# Nanobody replacements against a Flavobacterium DUF3592 protein

The target is a DUF3592 domain-containing protein from Flavobacterium, or possibly one domain of it.

Target sequence: MTRTEKILGTLFCLTMVFFIYLSNRDESKNNEMINKSKFTTIAKVYEIKSGKTYTYARFYFFFNQEKYYSGDYVSNDMRKTINRYYRVDLSSVDPKYSKIHLDQEVTDSIEIVKAGFKYK

Starting nanobody (VHH) sequence: EVQLVESGGGVVQPGGSLRLSCVASRIDISDDIMAWYRQTPGNQRDWLATIPSNGNIDYADSVKGRFTVSRDNAKNTVYLQMNSLRPEDTALYYCRDIDYDYWGQGTLVTVSS

Computed backbone of the complex, before any changes:
């Protein structure tokens, strides 16, 4: 390998390690904020965005009659969750900190409507 | 009866541009998440872009940088500006109101030399 190729390879690796560090720090802060003043409600997943190494769910929920849009990294192969409802934990102080639970689907229409959704 | 009506489709050469419109009637979409999808024959509808009422706009990687979504709530309308069109963009384009899960009928875009 040329010197240039070694330098570019090293910069790429350092960049990847840095992003892994930032991701872990952000997840830890998100969990801390939720755990301090946890509120559990229902979110609707409306899109799954997949990259080479990640899958990201977009969802929204209601808190104090306000709509919040959020997202979370999830397991691969989650496209079946689109247009379905799941439990979500959020910080009641700052609801942008949220954690969706795609293993806890909600199908009770009464519960969904009480959560603020225009359920059909 | 609620309707989403897409328009602005047509035939365009590769590299060209089109602007699609989606006009909603009998609902106010100002607070709704609106999205654009497209579909080719024999395939599922592909998500392209999502525009929430207040928040970040998301694009699929295949269209990021070429397509721009916008809204004009006073006209109850969502737009899709499509630039640098390619033959693989040929599809039926749908508007969707995610909050109510309403779909439009679609407008056809054909990119062909």
């Amino acid at each position: 390998m040329t010197r240039t190729e070694k330098i570019l390879g090293t910069l790429f690796c350092l960049t990847m390690v840095f992003f892994i560090y930032l991701s872990n720090r952000d997840e830890s802060k998100n969990n801390e904020m939720i755990n301090k003043s946890k509120f559990t409600t229902i979110a609707k997943v409306y899109e799954i965005k997949s990259g080479k190494t990640y899958t990201y769910a977009r969802f929204y929920f209601f808190f104090n009659q306000e709509k919040y849009y959020s997202g979370d990294y999830v397991s691969n192969d989650m496209r079946k969750t689109i247009n379905r409802y799941y439990r979500v934990d959020l910080s009641s102080v700052d609801p942008k900190y949220s954690k969706i639970h795609l293993d806890q689907e909600v199908t009770d229409s009464i519960e969904i409507v009480k959560a603020g959704f225009k359920y059909k | 009866e609620v309707q989403l009506v897409e328009s602005g489709g047509g035939v365009v050469q590769p590299g060209g541009s089109l602007r699609l419109s989606c006009v909603a009637s009998r609902i106010d979409i100002s607070d709704d998440i609106m999205a654009w999808y497209r579909q080719t024959p024999g395939n599922q509808r592909d998500w392209l872009a999502t525009i929430p009422s207040n928040g970040n706009i998301d694009y699929a990687d295949s269209v990021k940088g070429r397509f721009t979504v916008s809204r004009d709530n006073a006209k109850n309308t969502v737009y899709l500006q499509m630039n640098s069109l390619r033959p693989e963009d040929t599809a039926l384009y749908y508007c969707r109101d995610i909050d109510y899960d309403y779909w439009g009928q679609g407008t056809l875009v054909t990119v062909s030399s």

The site is a set of target strands bearing lysines, arginine and tyrosines, including Lys44, Tyr46, Lys49, Arg58, Tyr60, Lys67 and Tyr69, along with a loop running from Lys118 to Lys120. Numbering is sequential along each chain and follows no antibody scheme.

All structures and effects on binding here are computed, and none is measured. Each mutant is built on the running best, initially the starting nanobody, and compared with it.

## P52N and I98L

P52N in CDR2 is paired with I98L in CDR3. The starting nanobody has no reliable placement on the target, so neither old residue has known contacts. This mutant is predicted to underperform the running best. Its placement is also uncertain, leaving no structural explanation, and both replacements are dropped.

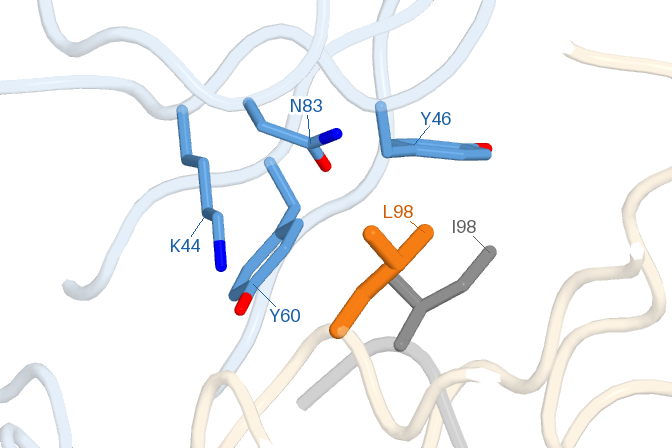
I98L near target Lys44, Tyr46, Tyr60 and Asn83, with the old side chain gray, the new one orange and target residues blue. Dashes in these pictures mark polar contacts in a single prediction; some don't hold up in repeat predictions, and the text doesn't count them.

## R96T

R96T shortens and neutralizes CDR3 Arg96, whose contacts are likewise unknown. The replacement is a predicted setback for binding and is not kept. The binder still lacks a dependable position, so the cause is unclear.

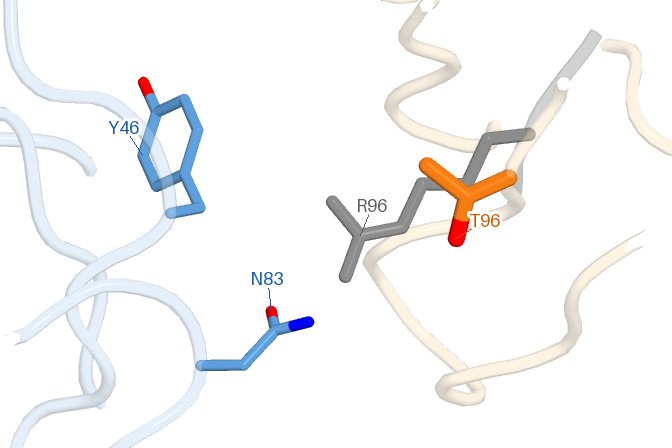
R96T near target Tyr46 and Asn83.

## Y100W

Y100W enlarges the ring of CDR3 Tyr100, which has no established contacts. The mutant should, by prediction, bind more avidly and becomes the running best. The complex now takes a definite shape: Trp100 lies against target Lys118 and hydrogen-bonds through its backbone to target Lys120. The broad indole probably offers a better surface for the hydrocarbon stretch of the lysine.

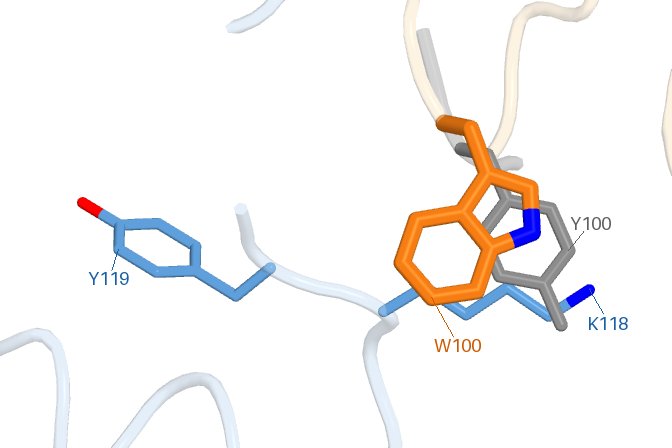
Y100W near target Lys118 and Tyr119.

## I33V and W100D

I33V trims CDR1 Ile33, which nestles against target Tyr46, Tyr60 and Tyr69. W100D puts an acid in place of the ring on target Lys118. Prediction places the pair far below the running best, and it is discarded. The binder can no longer be placed with confidence. Both replacements remove nonpolar surface, a plausible cause, but their shares cannot be separated.

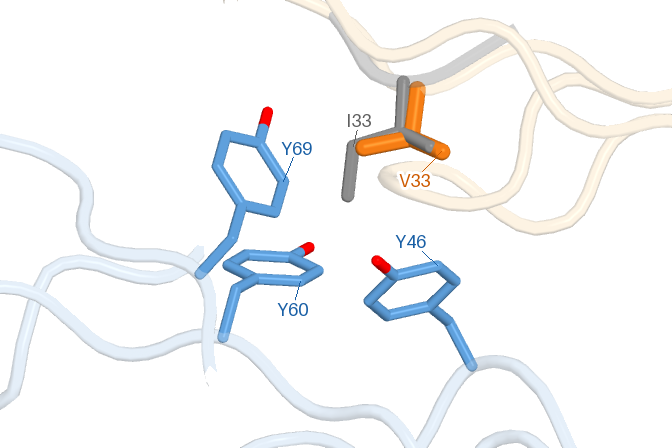
I33V near target Tyr46, Tyr60 and Tyr69.

## D58N, R96Y and D101E

D58N neutralizes CDR2 Asp58, which forms a salt bridge with target Lys49. In CDR3, R96Y replaces an arginine hydrogen-bonded to target Asn83, and D101E lengthens an acid whose backbone bonds to target Lys120. This mutant wins on predicted affinity, and all three replacements carry forward.

Glu101 keeps the backbone bond, adds a salt bridge to target Lys44 and rests on target Asn83, to which Tyr96 also bonds. Asn58 turns to target Glu47 and Arg58, hydrogen-bonding to the latter. Binder Asp61 takes over the bridge to target Lys49. A longer acid and one less arginine plausibly suit this basic surface, though no replacement earns the credit alone.

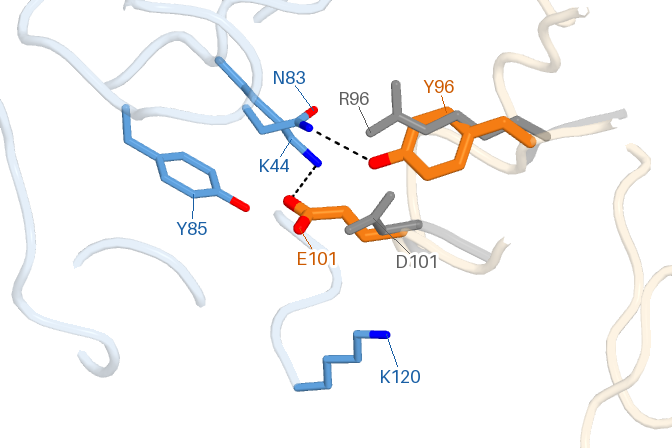
D101E and R96Y near target Lys44, Asn83, Tyr85 and Lys120.

## N54Q and Y59L

In CDR2, N54Q lengthens Asn54, which grazes target Tyr69, and Y59L replaces Tyr59, whose backbone bonds to target Lys49. The computed result is poorer binding, so neither stays. Gln54 and Leu59 make the same contacts as their predecessors, which leaves the decline unexplained.

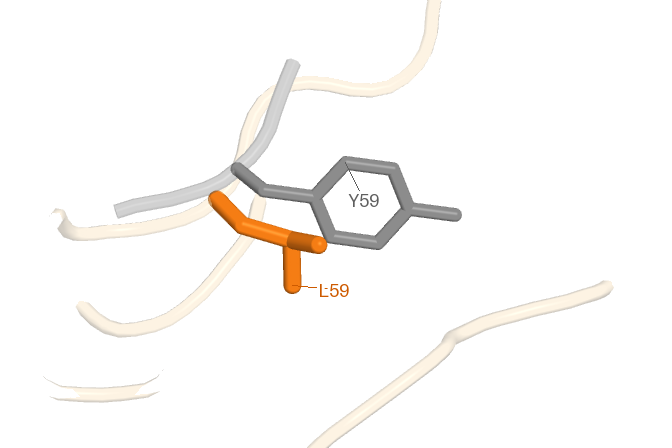
Y59L, with no target residue near enough to draw.

## N54D and D99E

N54D makes CDR2 Asn54 acidic at its light contact with target Tyr69. D99E extends CDR3 Asp99, which is salt-bridged to target Lys67. The mutant is predicted to outperform the running best and takes its place.

Asp54 hydrogen-bonds to target Tyr69. Glu99 bridges both Lys67 and Lys118 of the target while lying against its Tyr60, and binder Tyr102 settles on target Lys120. The extra methylene probably lets one carboxylate serve two lysines, although Asp54 may also contribute.

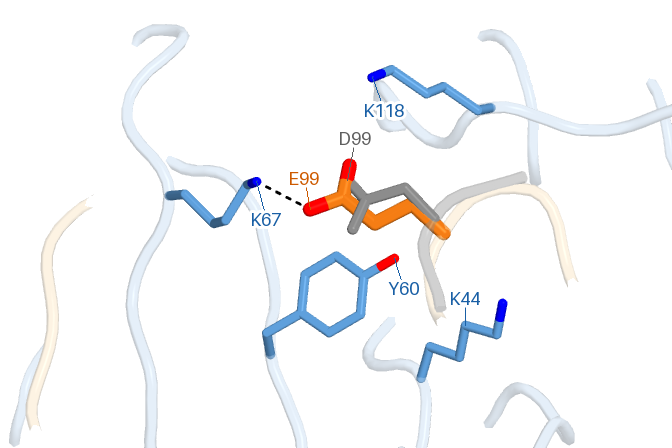
D99E near target Lys44, Tyr60, Lys67 and Lys118.

## T50N and I98F

T50N alters CDR2 Thr50, which touches target Tyr46 and hydrogen-bonds to target Glu47. I98F enlarges CDR3 Ile98, which also touches that tyrosine and makes a backbone bond to target Lys44. The pair is a modelled setback for binding and is dropped.

Phe98 additionally reaches target Ile82 and Asn83. Asn50 keeps the Glu47 bond but trades packing on target Tyr46 for a bond to its backbone, while binder Trp47 leaves target Lys49. The snug fit around the tyrosine may be disturbed by either replacement.

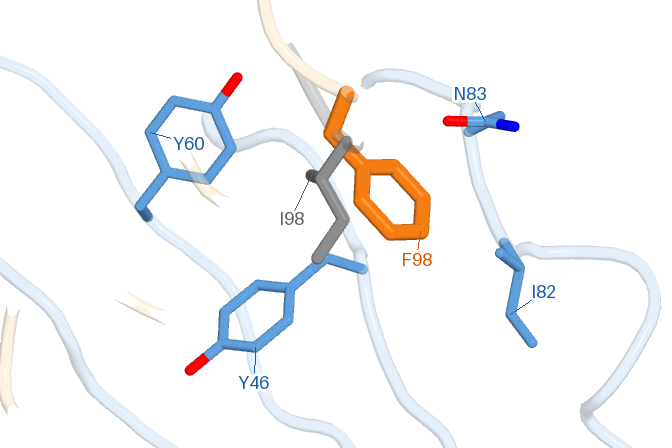
I98F near target Tyr46, Tyr60, Ile82 and Asn83.

## I57K and Y59W

I57K charges CDR2 Ile57, which has no lasting target contact, and Y59W enlarges Tyr59, which now only brushes target Lys49. The mutant should bind about as avidly as the running best in the prediction, so the running best stays. Lys57 grazes target Arg58, and the Trp59 backbone bonds to target Lys49. Binder Asp54 and Asn58 lose their hydrogen bonds without evident cost.

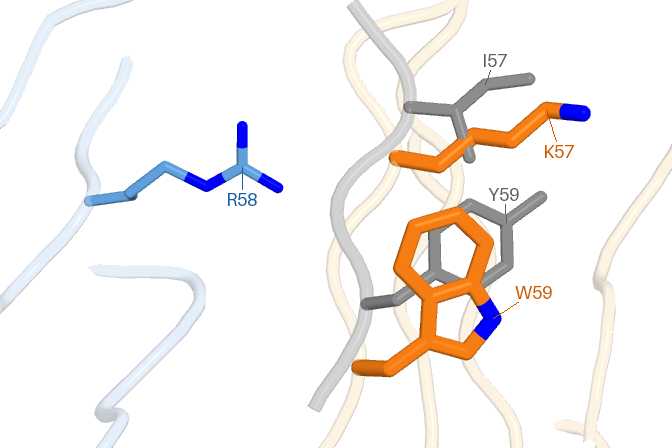
Y59W and I57K, with target Arg58.

## Y59W

Y59W alone swaps the CDR2 tyrosine that skims target Lys49. Prediction puts it about level with the running best, and it is not adopted. Trp59 bonds to that lysine through its backbone, so the larger ring probably adds nothing to the interface.

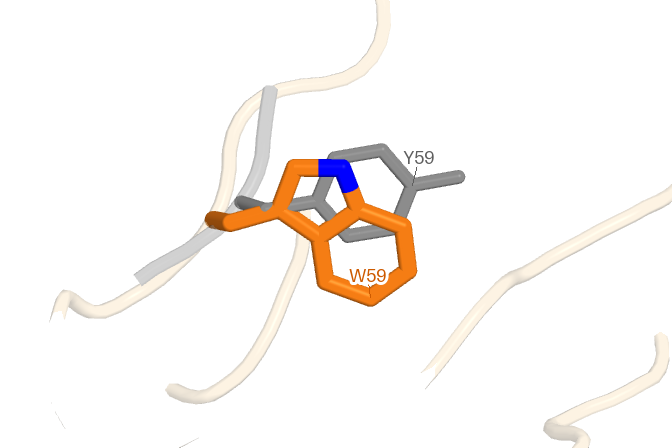
Y59W, with no target residue within drawing range.

## S53F and Y59W

S53F puts a ring at CDR2 Ser53, which lightly touches target Lys67 and Tyr69, while Y59W again replaces the tyrosine beside target Lys49. The mutant loses on predicted affinity and is set aside. Phe53 and Trp59 bond to target Tyr69 and Lys49, respectively, through their backbones only. Since Y59W alone is neutral, S53F is the likelier cause.

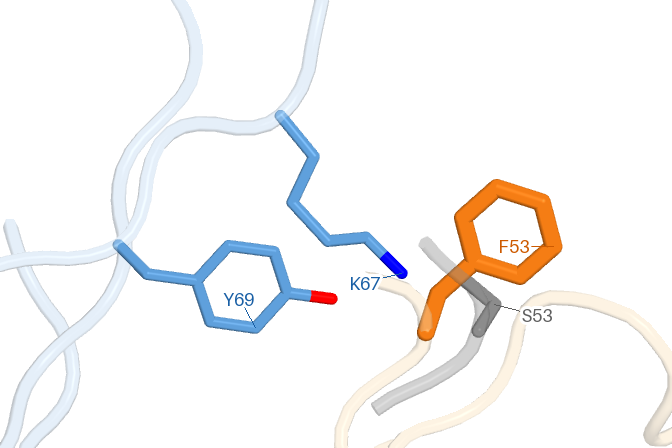
S53F near target Lys67 and Tyr69.

## S53F

S53F now replaces the binder serine beside target Lys67 and Tyr69 on its own. Computed binding is poorer, and the serine stays. Phe53 merely grazes the tyrosine, so its bulk may be awkward here. Binder Asp54 and Asn58 lose their hydrogen bonds, but they also do so in a neutral mutant, making that a weak explanation.

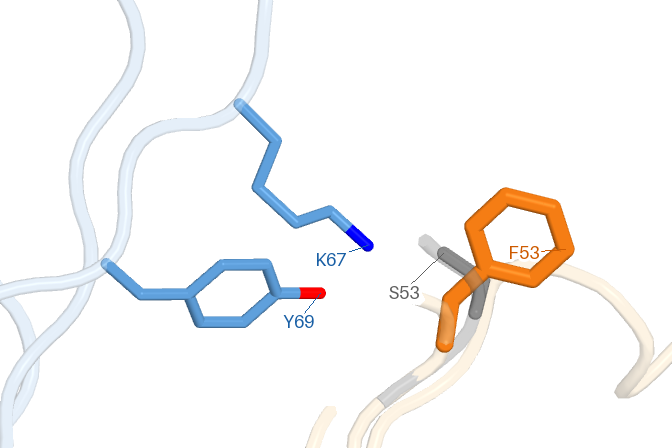
S53F as a single replacement, near target Lys67 and Tyr69.

## D32Y, Y59L and I98L

D32Y removes the CDR1 acid salt-bridged to target Lys118. Y59L changes the tyrosine near target Lys49, and I98L reshapes the isoleucine contacting target Lys44 and Tyr46. The mutant is predicted to underperform the running best by a wide margin and is discarded. No reliable binding position remains. Losing the salt bridge is a plausible cause, but Y59L and I98L each appear in another unfavorable mutant too.

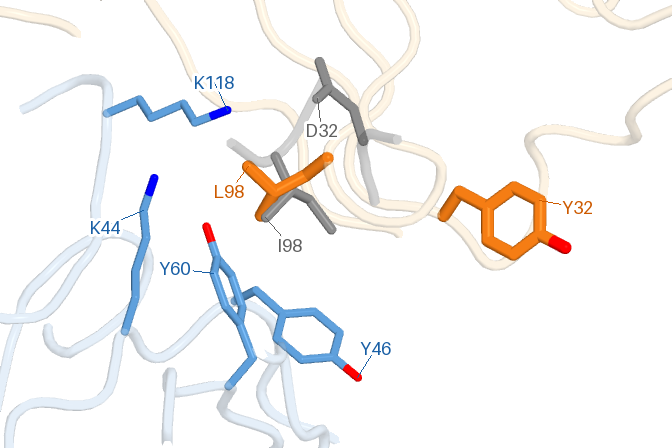
I98L and D32Y near target Lys44, Tyr46, Tyr60 and Lys118.

## I57K

I57K alone replaces the CDR2 isoleucine that has no regular target partner. It is predicted to be roughly neutral for binding and is not retained. Lys57 finds no steady partner either, probably explaining why its charge is tolerated. Binder Asp54 and Asn58 again lose their contacts with little effect.

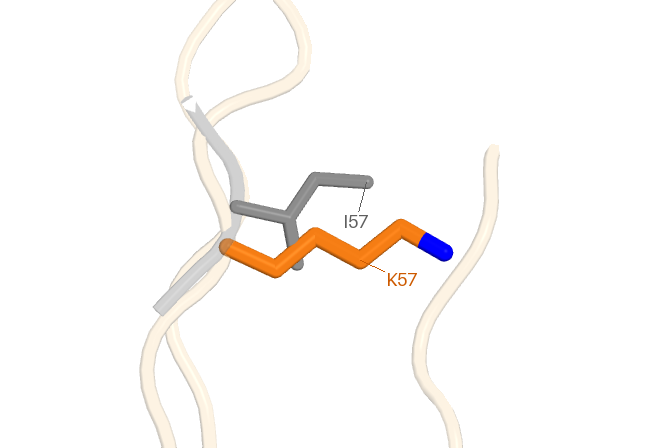
I57K, with no target residue close enough to show.

## D31R

D31R reverses the charge of CDR1 Asp31, whose backbone bonds to target Lys67. The mutant is expected to bind far less avidly, so Asp31 remains. The backbone bond survives, but binder Trp47 parts from target Lys49 and binder Asn58 from target Arg58. Repulsion from the lysine-rich surface may shift the whole binder.

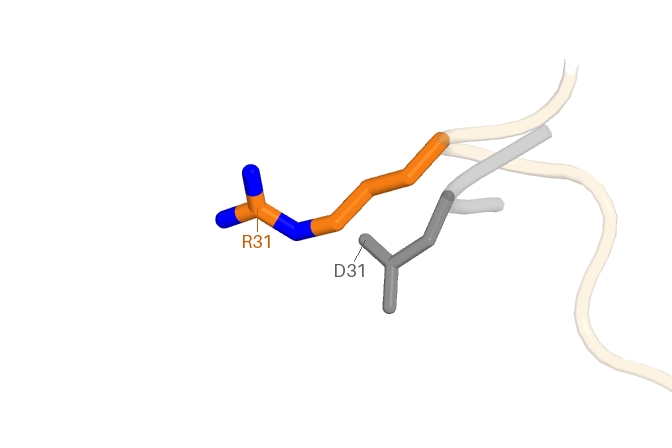
D31R, with no target residue near enough to appear.

## I33V, N58L and Y102R

I33V shortens the CDR1 residue touching target Tyr46, Tyr60, Lys67 and Tyr69. N58L removes the CDR2 amide bonded to target Arg58, and Y102R replaces the CDR3 ring on target Lys120. Prediction places this mutant far below the running best, and none of the three is kept.

Val33 retains the tyrosines but loses target Lys67. Leu58 lies against target Tyr46, Glu47 and Arg58 without the hydrogen bond, and Arg102 has no stable contact. Reduced packing and a positive charge near target Lys120 could both matter.

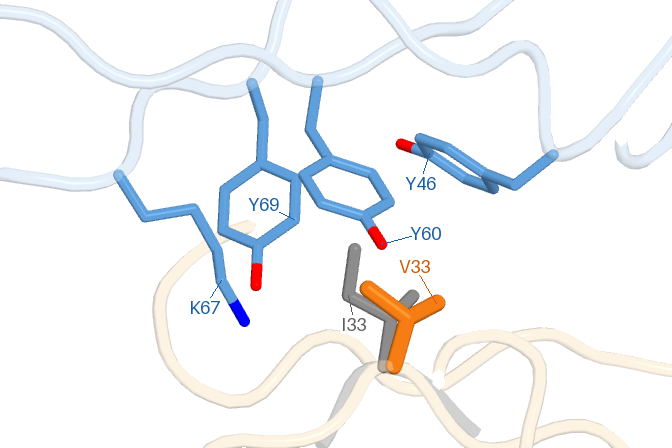
I33V near target Tyr46, Tyr60, Lys67 and Tyr69.

## N56D and Y59W

N56D adds an acid at CDR2 Asn56, which has no persistent contact, and Y59W replaces the tyrosine brushing target Lys49. The mutant roughly ties on predicted affinity, leaving the running best unchanged. Trp59 makes its usual backbone bond and Asp56 stays unpaired, suggesting that extra negative charge is not enough by itself.

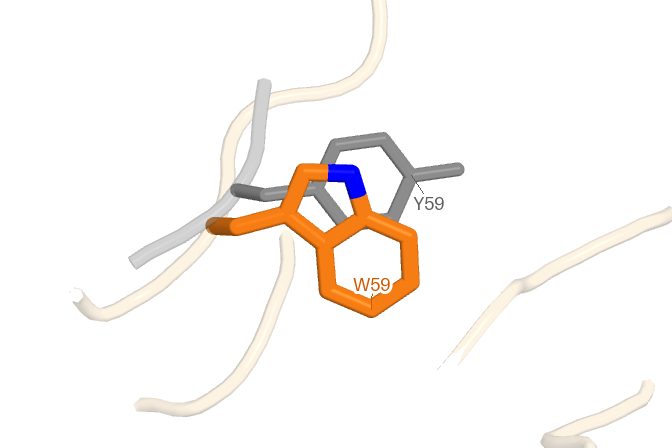
Y59W, with no target residue close enough to draw.

## The overall best design

The best design carries N54D, D58N, R96Y, D99E, Y100W and D101E. Its predicted binding is far better than that of the start, and its modelled interface is moderately confident.

Final sequence: EVQLVESGGGVVQPGGSLRLSCVASRIDISDDIMAWYRQTPGNQRDWLATIPSDGNINYADSVKGRFTVSRDNAKNTVYLQMNSLRPEDTALYYCYDIEWEYWGQGTLVTVSS

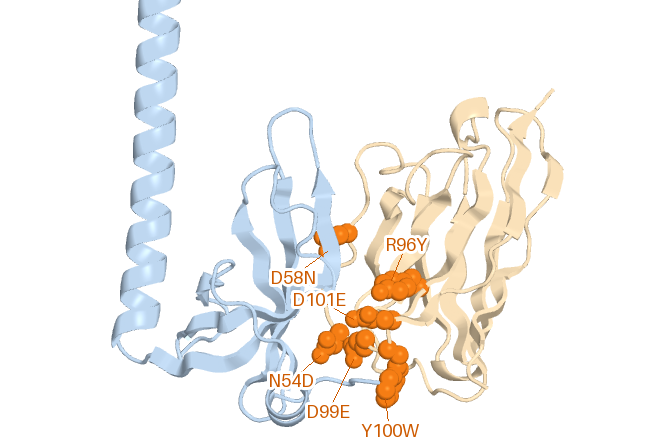
The final complex, with the target pale blue, the binder pale orange and side chains that differ from the start as orange spheres.

## What the target wants from a binder

The predictions favor acids that reach the target's lysines, with rings alongside. Binder Glu99 pairs with target Lys67 and Lys118, Glu101 with Lys44, Asp32 with Lys118 and Asp61 with Lys49. Binder Trp100, the only gain isolated by a single replacement, covers target Lys118 and Tyr119, while binder Tyr102 rests on target Lys120.

The target's tyrosines appear to suit compact side chains: binder Ile33, Thr50, Pro52 and Ile98. Binder Tyr96, Asp54 and Asn58 supply hydrogen bonds, though the last two bonds seem dispensable. Binder positions 56, 57 and 59 tolerate Asp, Lys and Trp, respectively, without gain.

The predictions argue most directly against arginine at binder position 31 and phenylalanine at 53. Evidence from combined replacements also discourages shrinking binder Ile33, altering Ile98, or giving up Asp32, Trp100 or Tyr102.